Q: The target is a lipocalin-like protein from Stackebrandtia.

Target sequence: MTDVVIGEWSAEGSGLYYSAFEDEVLCFHEDGTGSHEFARPGTSQVEALRWRRVDEEHLSITLEGRAAVVTRVTVAVEDTPLAGRVEVLRMSPAVLSATEFGRGAPSGRA

Starting binder: DRARALFLRFFRMELRRLRHFREQFDDPKLDEAIAFLERLVGLMERGESDDSYEELQEYKEMIDEVISEFVPKVLEAWRRAA

Folding the sequences together gives this model.
């Protein structure tokens, strides 16, 4: 019922690289909507997307105003050098730029 | 304000990363950076920070320097443990 890709995914959060000045964030909502964001301190560029699962390994992702891209997407827990054990979303081909994302913080606990 | 929210998101990511580095390295630079960000993030989440955008940018640059110093050390340690 609930797709594993639902939620927020940050390229910086993957633990596979570090960038001092920008992050790429994907968000997938249960209703087939979502967003793509290039974020910098103080400013960001956000585009809406729609998505659906095509099969066990593929999503179709359509950024607003662009053609759909079918991409192979996997999610697994990985040991990463810069973030430790995190859920990593890997996609191939990339929809825009990044091919590895770490799951964003699911909830705040004191 | 959108700019403050973006800074807060970056500071939260940096805090998580520094805490991860601190698990591997006992270094006062990490402890100091973590303490600073814990205080700053707390103030920002409560809407109590009155820092200018210029000051927030300066803080981010200071924290990025600490992270950049430790990234190669963390990567080397990870390679040796693999």
């Amino acid at each position: 019922m609930t797709d594993v890709v639902i939620g927020e995914w940050s390229a910086e959060g993957s633990g596979l690289y570090y960038s001092a000045f920008e992050d790429e964030v994907l968000c997938f909502h249960e209703d087939g909507t979502g967003s793509h964001e290039f974020a910098r301190p103080g400013t960001s560029q956000v585009e809406a997307l729609r998505w659906r699962r095509v099969d066990e390994e593929h999503l179709s992702i359509t950024l607003e105003g662009r053609a759909a891209v079918v991409t192979r997407v996997t999610v697994a827990v990985e040991d990463t050098p810069l973030a430790g054990r995190v859920e990593v979303l890997r996609m191939s081909p990339a929809v825009l730029s990044a091919t590895e994302f770490g799951r964003g913080a699911p909830s705040g606990r004191a | 304000d959108r700019a403050r929210a973006l800074f807060l998101r970056f500071f939260r990511m940096e805090l998580r990363r520094l805490r991860h580095f601190r698990e591997q390295f006992d270094d006062p630079k990490l402890d100091e950076a973590i303490a600073f960000l814990e205080r700053l993030v707390g103030l920002m989440e409560r809407g109590e920070s009155d820092d200018s955008y210029e000051e927030l940018q300066e803080y981010k640059e200071m924290i990025d320097e600490v992270i950049s110093e430790f990234v190669p050390k963390v990567l080397e340690a990870w390679r040796r443990a693999a």

A: All structures and outcomes here are computed predictions, not measurements.

Q: What do the binder changes p.Phe7Trp, p.Arg9Tyr and p.Val71Ile do in round 1?

A: Phe7 rests on target Pro41 and Gly42, Arg9 forms a salt bridge with target Glu37, and Val71 touches target Tyr18 and Leu82. The set is predicted to be tolerated, without gain, so the starting binder remains the parent, the best design so far. Trp7 keeps the same partners, Tyr9 trades the bridge for hydrogen bonds to target Ser10 and Asp23, and Ile71 loses Leu82. Gains and losses may cancel.

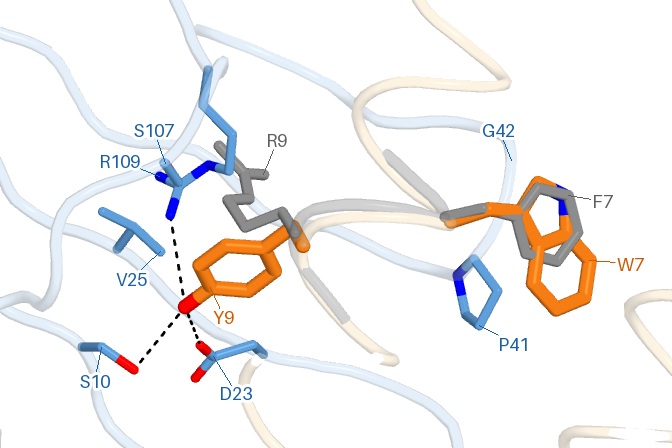
Changes p.Arg9Tyr and p.Phe7Trp near target Ser10, Asp23, Pro41 and Gly42, with old side chains gray, new ones orange and target residues blue. The close-ups each come from a single predicted structure, whose polar contacts are dashed; the text follows the consensus of the predictions, so the two can differ.

Q: And p.Asp64Ala in round 2?

A: Asp64 hydrogen-bonds to target Tyr18 and touches target Ala20. The result ties with the parent, which stays. Ala64 and binder Phe10 and Phe11 now meet target Phe21, perhaps offsetting the lost bond.

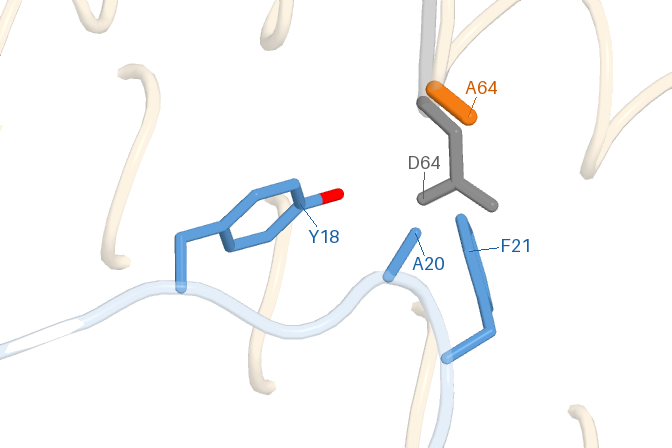
Change p.Asp64Ala beside target Tyr18, Ala20 and Phe21.

Q: How does p.Ser68Gly fare in round 3?

A: Ser68 only grazes target Tyr18. Glycine is predicted to be tolerated but is not adopted. It makes no lasting contact, and there was probably little to lose.

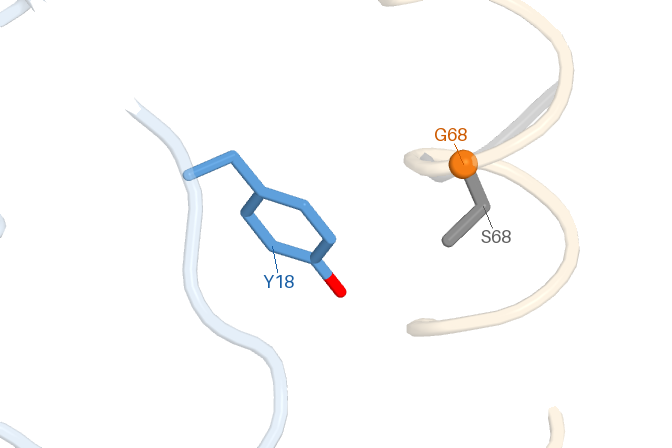
Change p.Ser68Gly near target Tyr18.

Q: Round 4 combines p.Leu6Phe, p.Arg9Leu and p.Phe21Leu. What happens?

A: Leu6 lies along target Gly42, Thr43 and Ser44, Arg9 pairs with target Glu37, and binder Phe21 touches target Leu82. The combination is predicted to destabilize the complex severely. The binder can no longer be placed reliably, so no contact or single change can be blamed.

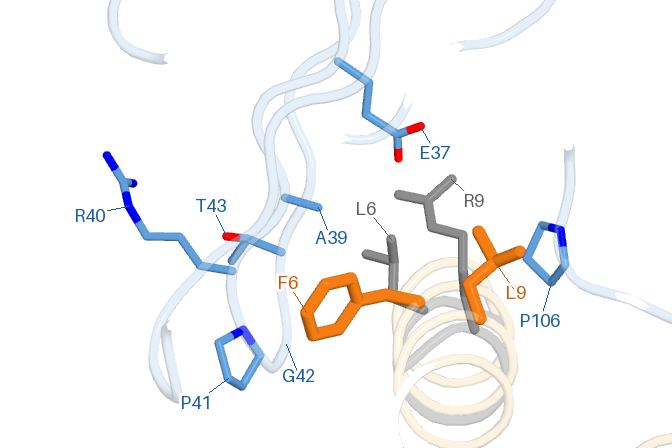
Changes p.Leu6Phe and p.Arg9Leu near target Glu37, Gly42 and Thr43.

Q: What about p.Arg9Glu, p.Gln57Phe and p.Val71Leu in round 5?

A: Arg9 bridges to target Glu37, Gln57 brushes target Pro41, and Val71 meets target Tyr18 and Leu82. This design is inferior by the score. Phe57 settles against Pro41 and Leu71 keeps both partners, but Glu9 finds none, and binder Val74 loses Leu82. Reversing the charge near Glu37 is one plausible cost.

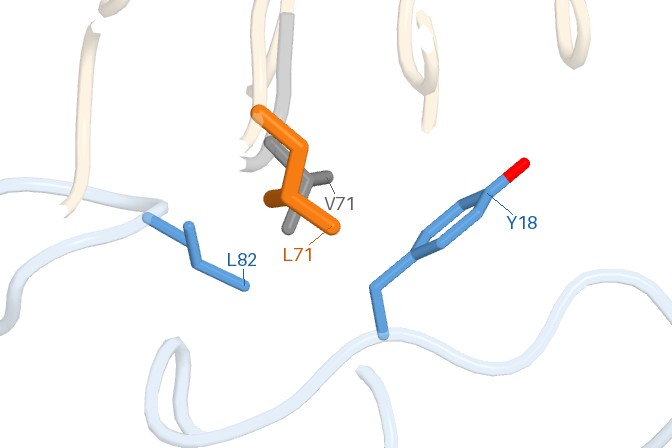
Change p.Val71Leu beside target Tyr18 and Leu82.

Q: And p.Asp64Leu in round 6?

A: It replaces the aspartate contacting target Tyr18 and Ala20, and is predicted to be damaging. Leu64 hardly reaches Tyr18, and the binder shifts, pulling its Ala3 and Leu6 off target Gly42. Since alanine also gave up the hydrogen bond, leucine's bulk may be the added problem.

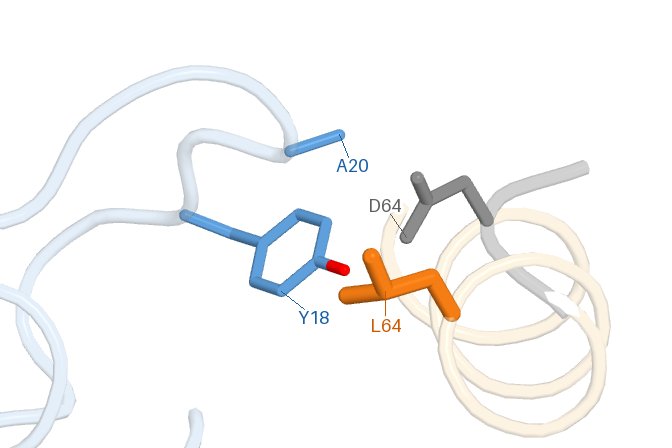
Change p.Asp64Leu beside target Tyr18 and Ala20.

Q: Round 7 brings p.Leu6His, p.Arg16Met and p.Val71Leu. How does it compare?

A: Leu6 covers target Gly42 through Ser44, Arg16 skims target Arg103 and Ala105, and Val71 touches target Tyr18 and Leu82. The parent is superior by the score. His6 hydrogen-bonds to target Glu37 and Ser44, while Met16 makes only glancing contacts. Leu71 loses Tyr18, and binder Val74 and Leu75 also lose packing, which may outweigh the new bonds.

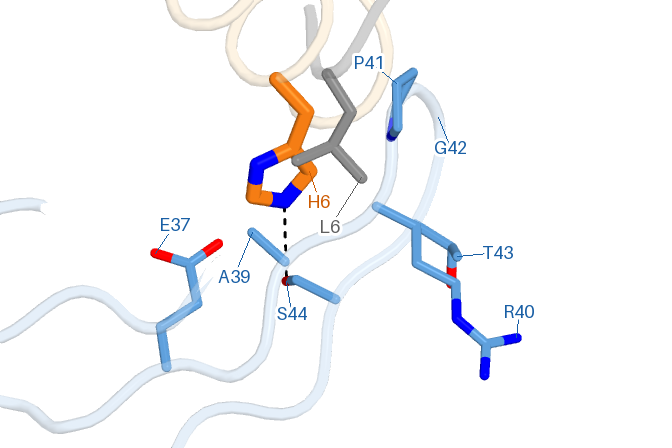
Change p.Leu6His near target Glu37, Thr43 and Ser44.

Q: What does p.Gln57Thr do in round 8?

A: Gln57 scarcely reaches target Pro41. Threonine is predicted to be tolerated, and the parent stands. Thr57 has no persistent partner, suggesting that the faint contact matters little.

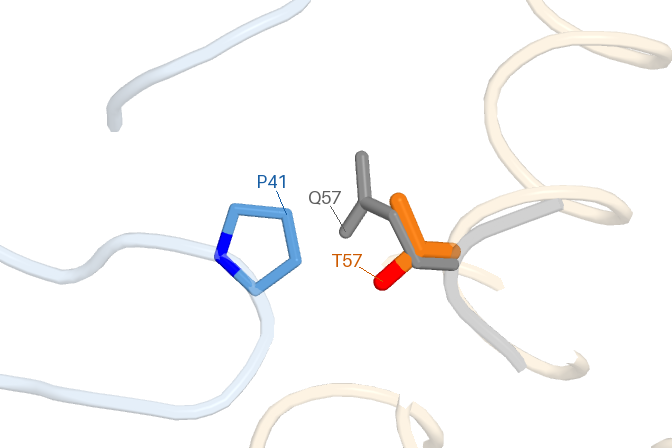
Change p.Gln57Thr near target Pro41.

Q: And p.Lys60Asn in round 9?

A: Lys60 hydrogen-bonds to the backbone of target Ala20 and leans on target Pro41. The change is predicted to be advantageous, and this design becomes the parent. Asn60 keeps the bond, binder Phe10 gains target Ala20 and Phe21, and binder Arg17 leaves target Tyr18 and bonds to the backbone of target Leu82. The shorter side chain may let the surfaces fit more closely.

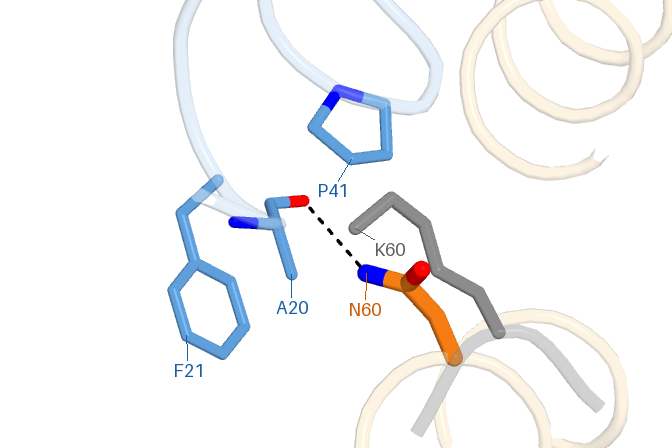
Change p.Lys60Asn near target Ala20, Phe21 and Pro41.

Q: How about p.Glu61Met in round 10?

A: Glu61 rests against target Phe21. Methionine is neutral by the score and is not kept. It only grazes that ring, so its hydrophobic side chain apparently adds no useful packing.

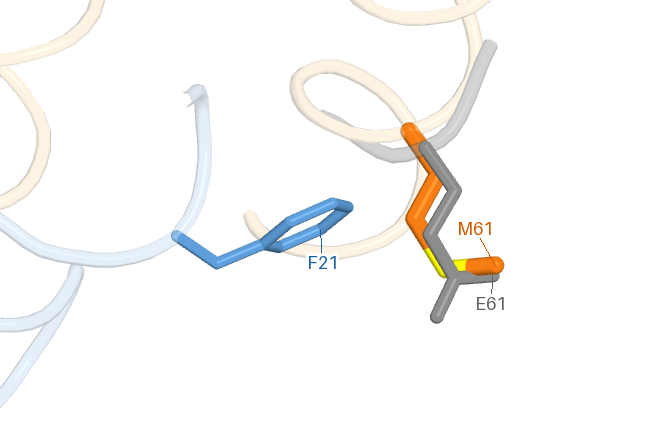
Change p.Glu61Met beside target Phe21.

Q: What follows from p.Ala3His, p.Ser68Tyr and p.Val74Ile in round 11?

A: Ala3 sits on target Gly42, Ser68 brushes target Tyr18, and Val74 touches target Leu82. Together the changes are predicted to be highly damaging. Yet His3 bonds to the Gly42 backbone, Tyr68 lies against Tyr18, and Ile74 adds target Pro81. These contacts do not explain the loss.

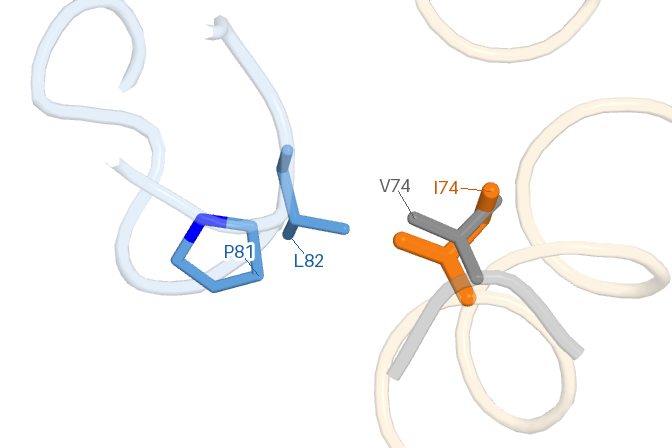
Change p.Val74Ile beside target Pro81 and Leu82.

Q: And p.Trp78His in round 12?

A: Trp78 covers target Asp79, Thr80 and Pro81. Histidine is predicted to destabilize the complex greatly. It keeps those partners and bonds to the Asp79 backbone, but binder Arg17 and Asn60 lose their bonds to target Leu82 and Ala20, respectively, and binder Phe10 leaves Ala20. The cost may lie in these distant losses.

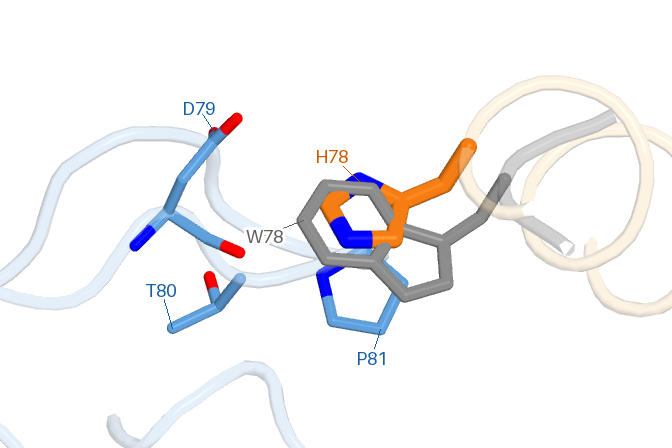
Change p.Trp78His beside target Asp79, Thr80 and Pro81.

Q: Round 13 combines p.Glu14His, p.Val41Ile and p.Trp78His. What happens?

A: Glu14 skims target Tyr18 and Ala20, Val41 has no regular target partner, and Trp78 covers target Asp79 through Pro81. The trio is predicted to stabilize the complex and joins Asn60 in the new parent. His14 rests on Ala20, Ile41 stays out of contact, and His78 keeps its packing without the previous round's distant losses. Because His78 alone was damaging, His14, Ile41 or both presumably make the difference.

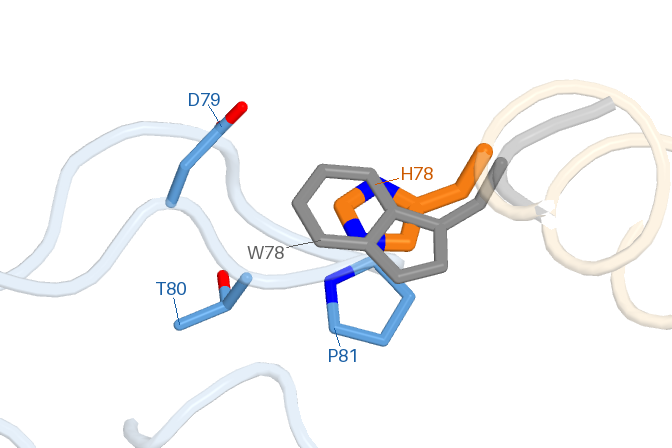
Change p.Trp78His in this combination, beside target Asp79, Thr80 and Pro81.

Q: What about p.Asp1Ser, p.Gln57Met and p.Val71Ile in round 14?

A: Asp1 has no stable target contact, Gln57 grazes target Phe21 and Pro41, and Val71 touches target Tyr18. The set is predicted to be tolerated, leaving the parent in place. Ser1 stays free, Met57 meets Pro41, and Ile71 gains target Leu82 as binder Val74 loses it, probably an even trade.

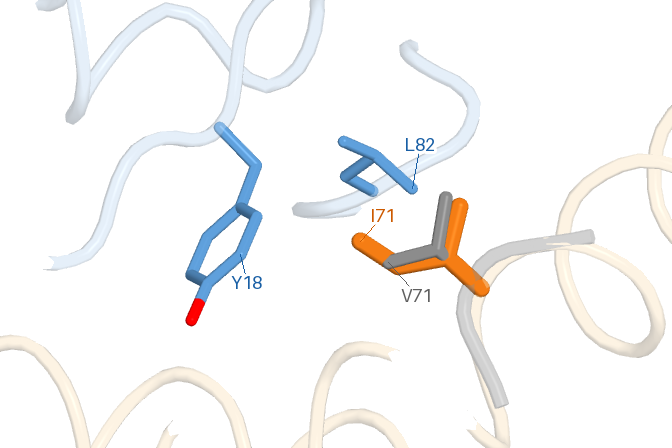
Change p.Val71Ile beside target Tyr18 and Leu82.

Q: How does p.Asp64Ala fare on this parent, in round 15?

A: Here Asp64 bonds to target Tyr18 and touches target Ala20 and Phe21. Alanine is inferior by the score, and only brushes all three. In round 2 it gained Phe21, but this parent already has that contact, so the lost bond may go uncompensated, even though binder His14 picks up Tyr18.

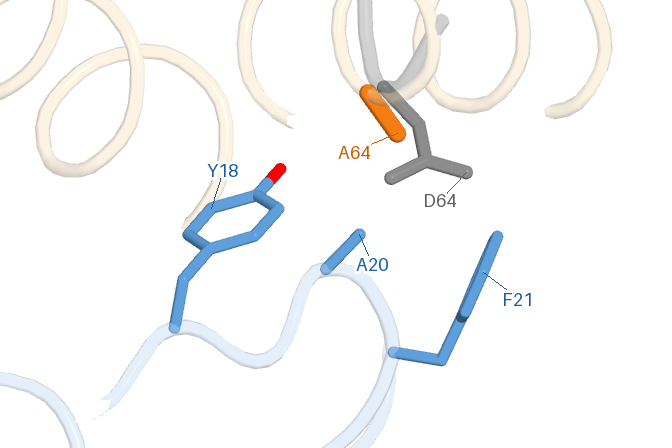
Change p.Asp64Ala near target Tyr18, Ala20 and Phe21.

Q: And p.Ala3Tyr in round 16?

A: Ala3 lies against target Gly42. Tyrosine is predicted to be damaging. It reaches no further partner, and a spot so near the target backbone probably suits a methyl group better than a ring.

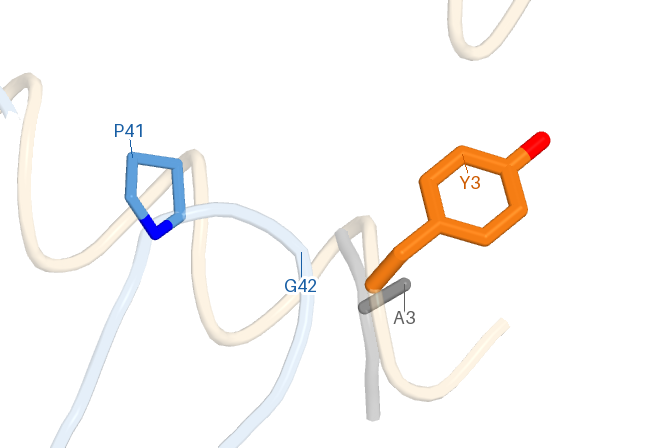
Change p.Ala3Tyr near target Pro41 and Gly42.

Q: What do p.Ala3Phe, p.Tyr53Val and p.His78Tyr do in round 17?

A: Ala3 touches target Gly42, Tyr53 has no consistent target partner, and His78 covers target Asp79 through Pro81. By the score, this design is far inferior. Packing partners are unchanged, and Tyr78 adds a bond to the Asp79 backbone. Bulk at binder position 3 is again a suspect, though not isolated here.

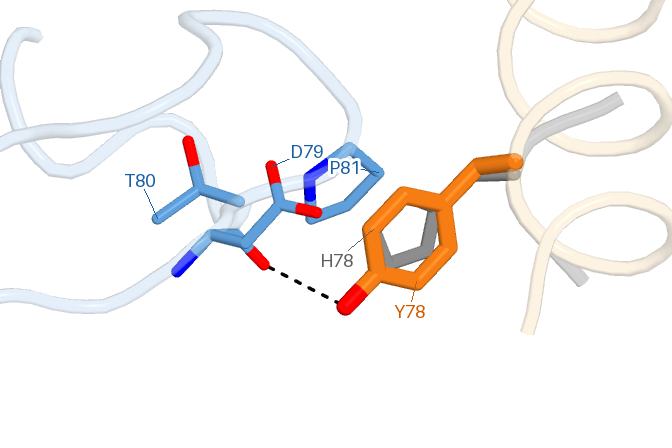
Change p.His78Tyr beside target Asp79, Thr80 and Pro81.

Q: Round 18 brings p.Tyr53Gln, p.Leu75Val and p.His78Arg. How does it compare?

A: Tyr53 lacks a firm target contact, Leu75 meets target Pro81 and Leu82, and His78 spans target Asp79 through Pro81. These changes are predicted to destabilize the complex sharply. Gln53 stays unengaged, Val75 loses Leu82, and Arg78 bonds to the target backbone but packs only against Pro81. Binder Arg9 pairs with target Asp23 while nearing target Arg109. Thinner packing and repulsion between those two arginines may both contribute.

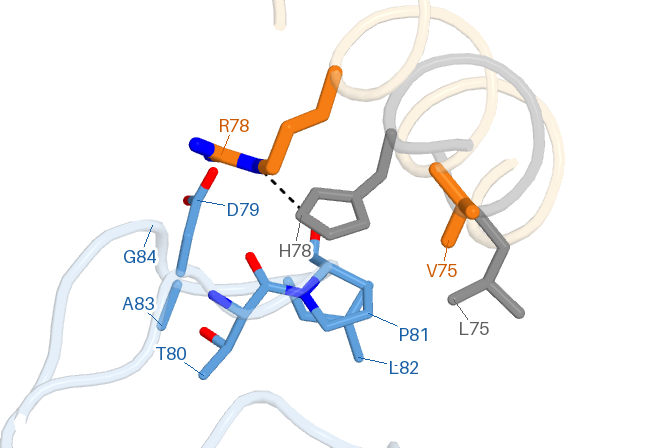
Changes p.His78Arg and p.Leu75Val near target Asp79, Thr80, Pro81 and Leu82.

Q: And p.Gln57Pro in round 19?

A: Gln57 lightly touches target Phe21 and Pro41. Proline is predicted to be damaging. It holds no target contact, and binder Phe10, Arg17 and His20 each lose some packing. Threonine was tolerated without contact, so proline's tendency to distort a helix is the likelier cause.

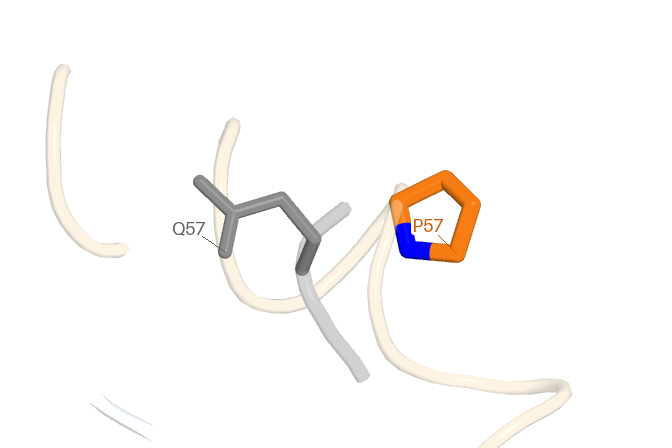
Change p.Gln57Pro, with the old binder overlaid on the new pose and no target residue near enough to draw.

Q: Which design is best overall?

A: The round 13 design, far superior to the start by the score, with a confidently predicted interface. It carries p.Glu14His, p.Val41Ile, p.Lys60Asn and p.Trp78His.

Final binder: DRARALFLRFFRMHLRRLRHFREQFDDPKLDEAIAFLERLIGLMERGESDDSYEELQEYNEMIDEVISEFVPKVLEAHRRAA

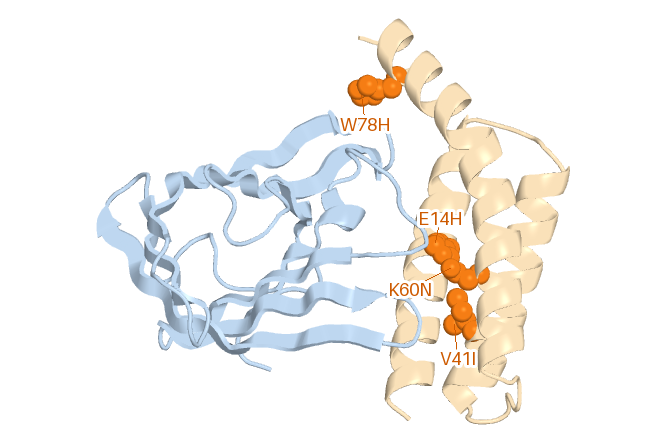
The final complex, with the target pale blue, the binder pale orange and side chains that differ from the start as orange spheres.

Q: What does this target want from a binder?

A: The predictions favor two helices fitted closely against its loops and neighboring strands. On the binder's first helix, small Ala3 and hydrophobic Leu6 and Phe7 cover target Pro41 through Ser44, while aromatic Phe10 spans target Ala20 through Glu22 and Ala39 through Pro41. Positive side chains meet the acids: binder Arg2 and Arg9 pair with target Glu37, and binder Arg17 with target Glu12.

On the third helix, they favor short polar side chains, with binder Asn60 bonding to the backbone of target Ala20 and binder Asp64 to target Tyr18. Hydrophobic binder Ile67 and Val71 also cover that tyrosine, and binder His20, Phe21, Val74 and Leu75 surround target Leu82. Many of these roles rest on modelled contacts rather than single changes. Binder His78 is favored only in the design that also carries His14 and Ile41.

In the binder, the predictions argue against large rings at position 3, nonpolar replacements at 64 and proline at 57. They also caution against trusting a new hydrogen bond when packing is lost elsewhere.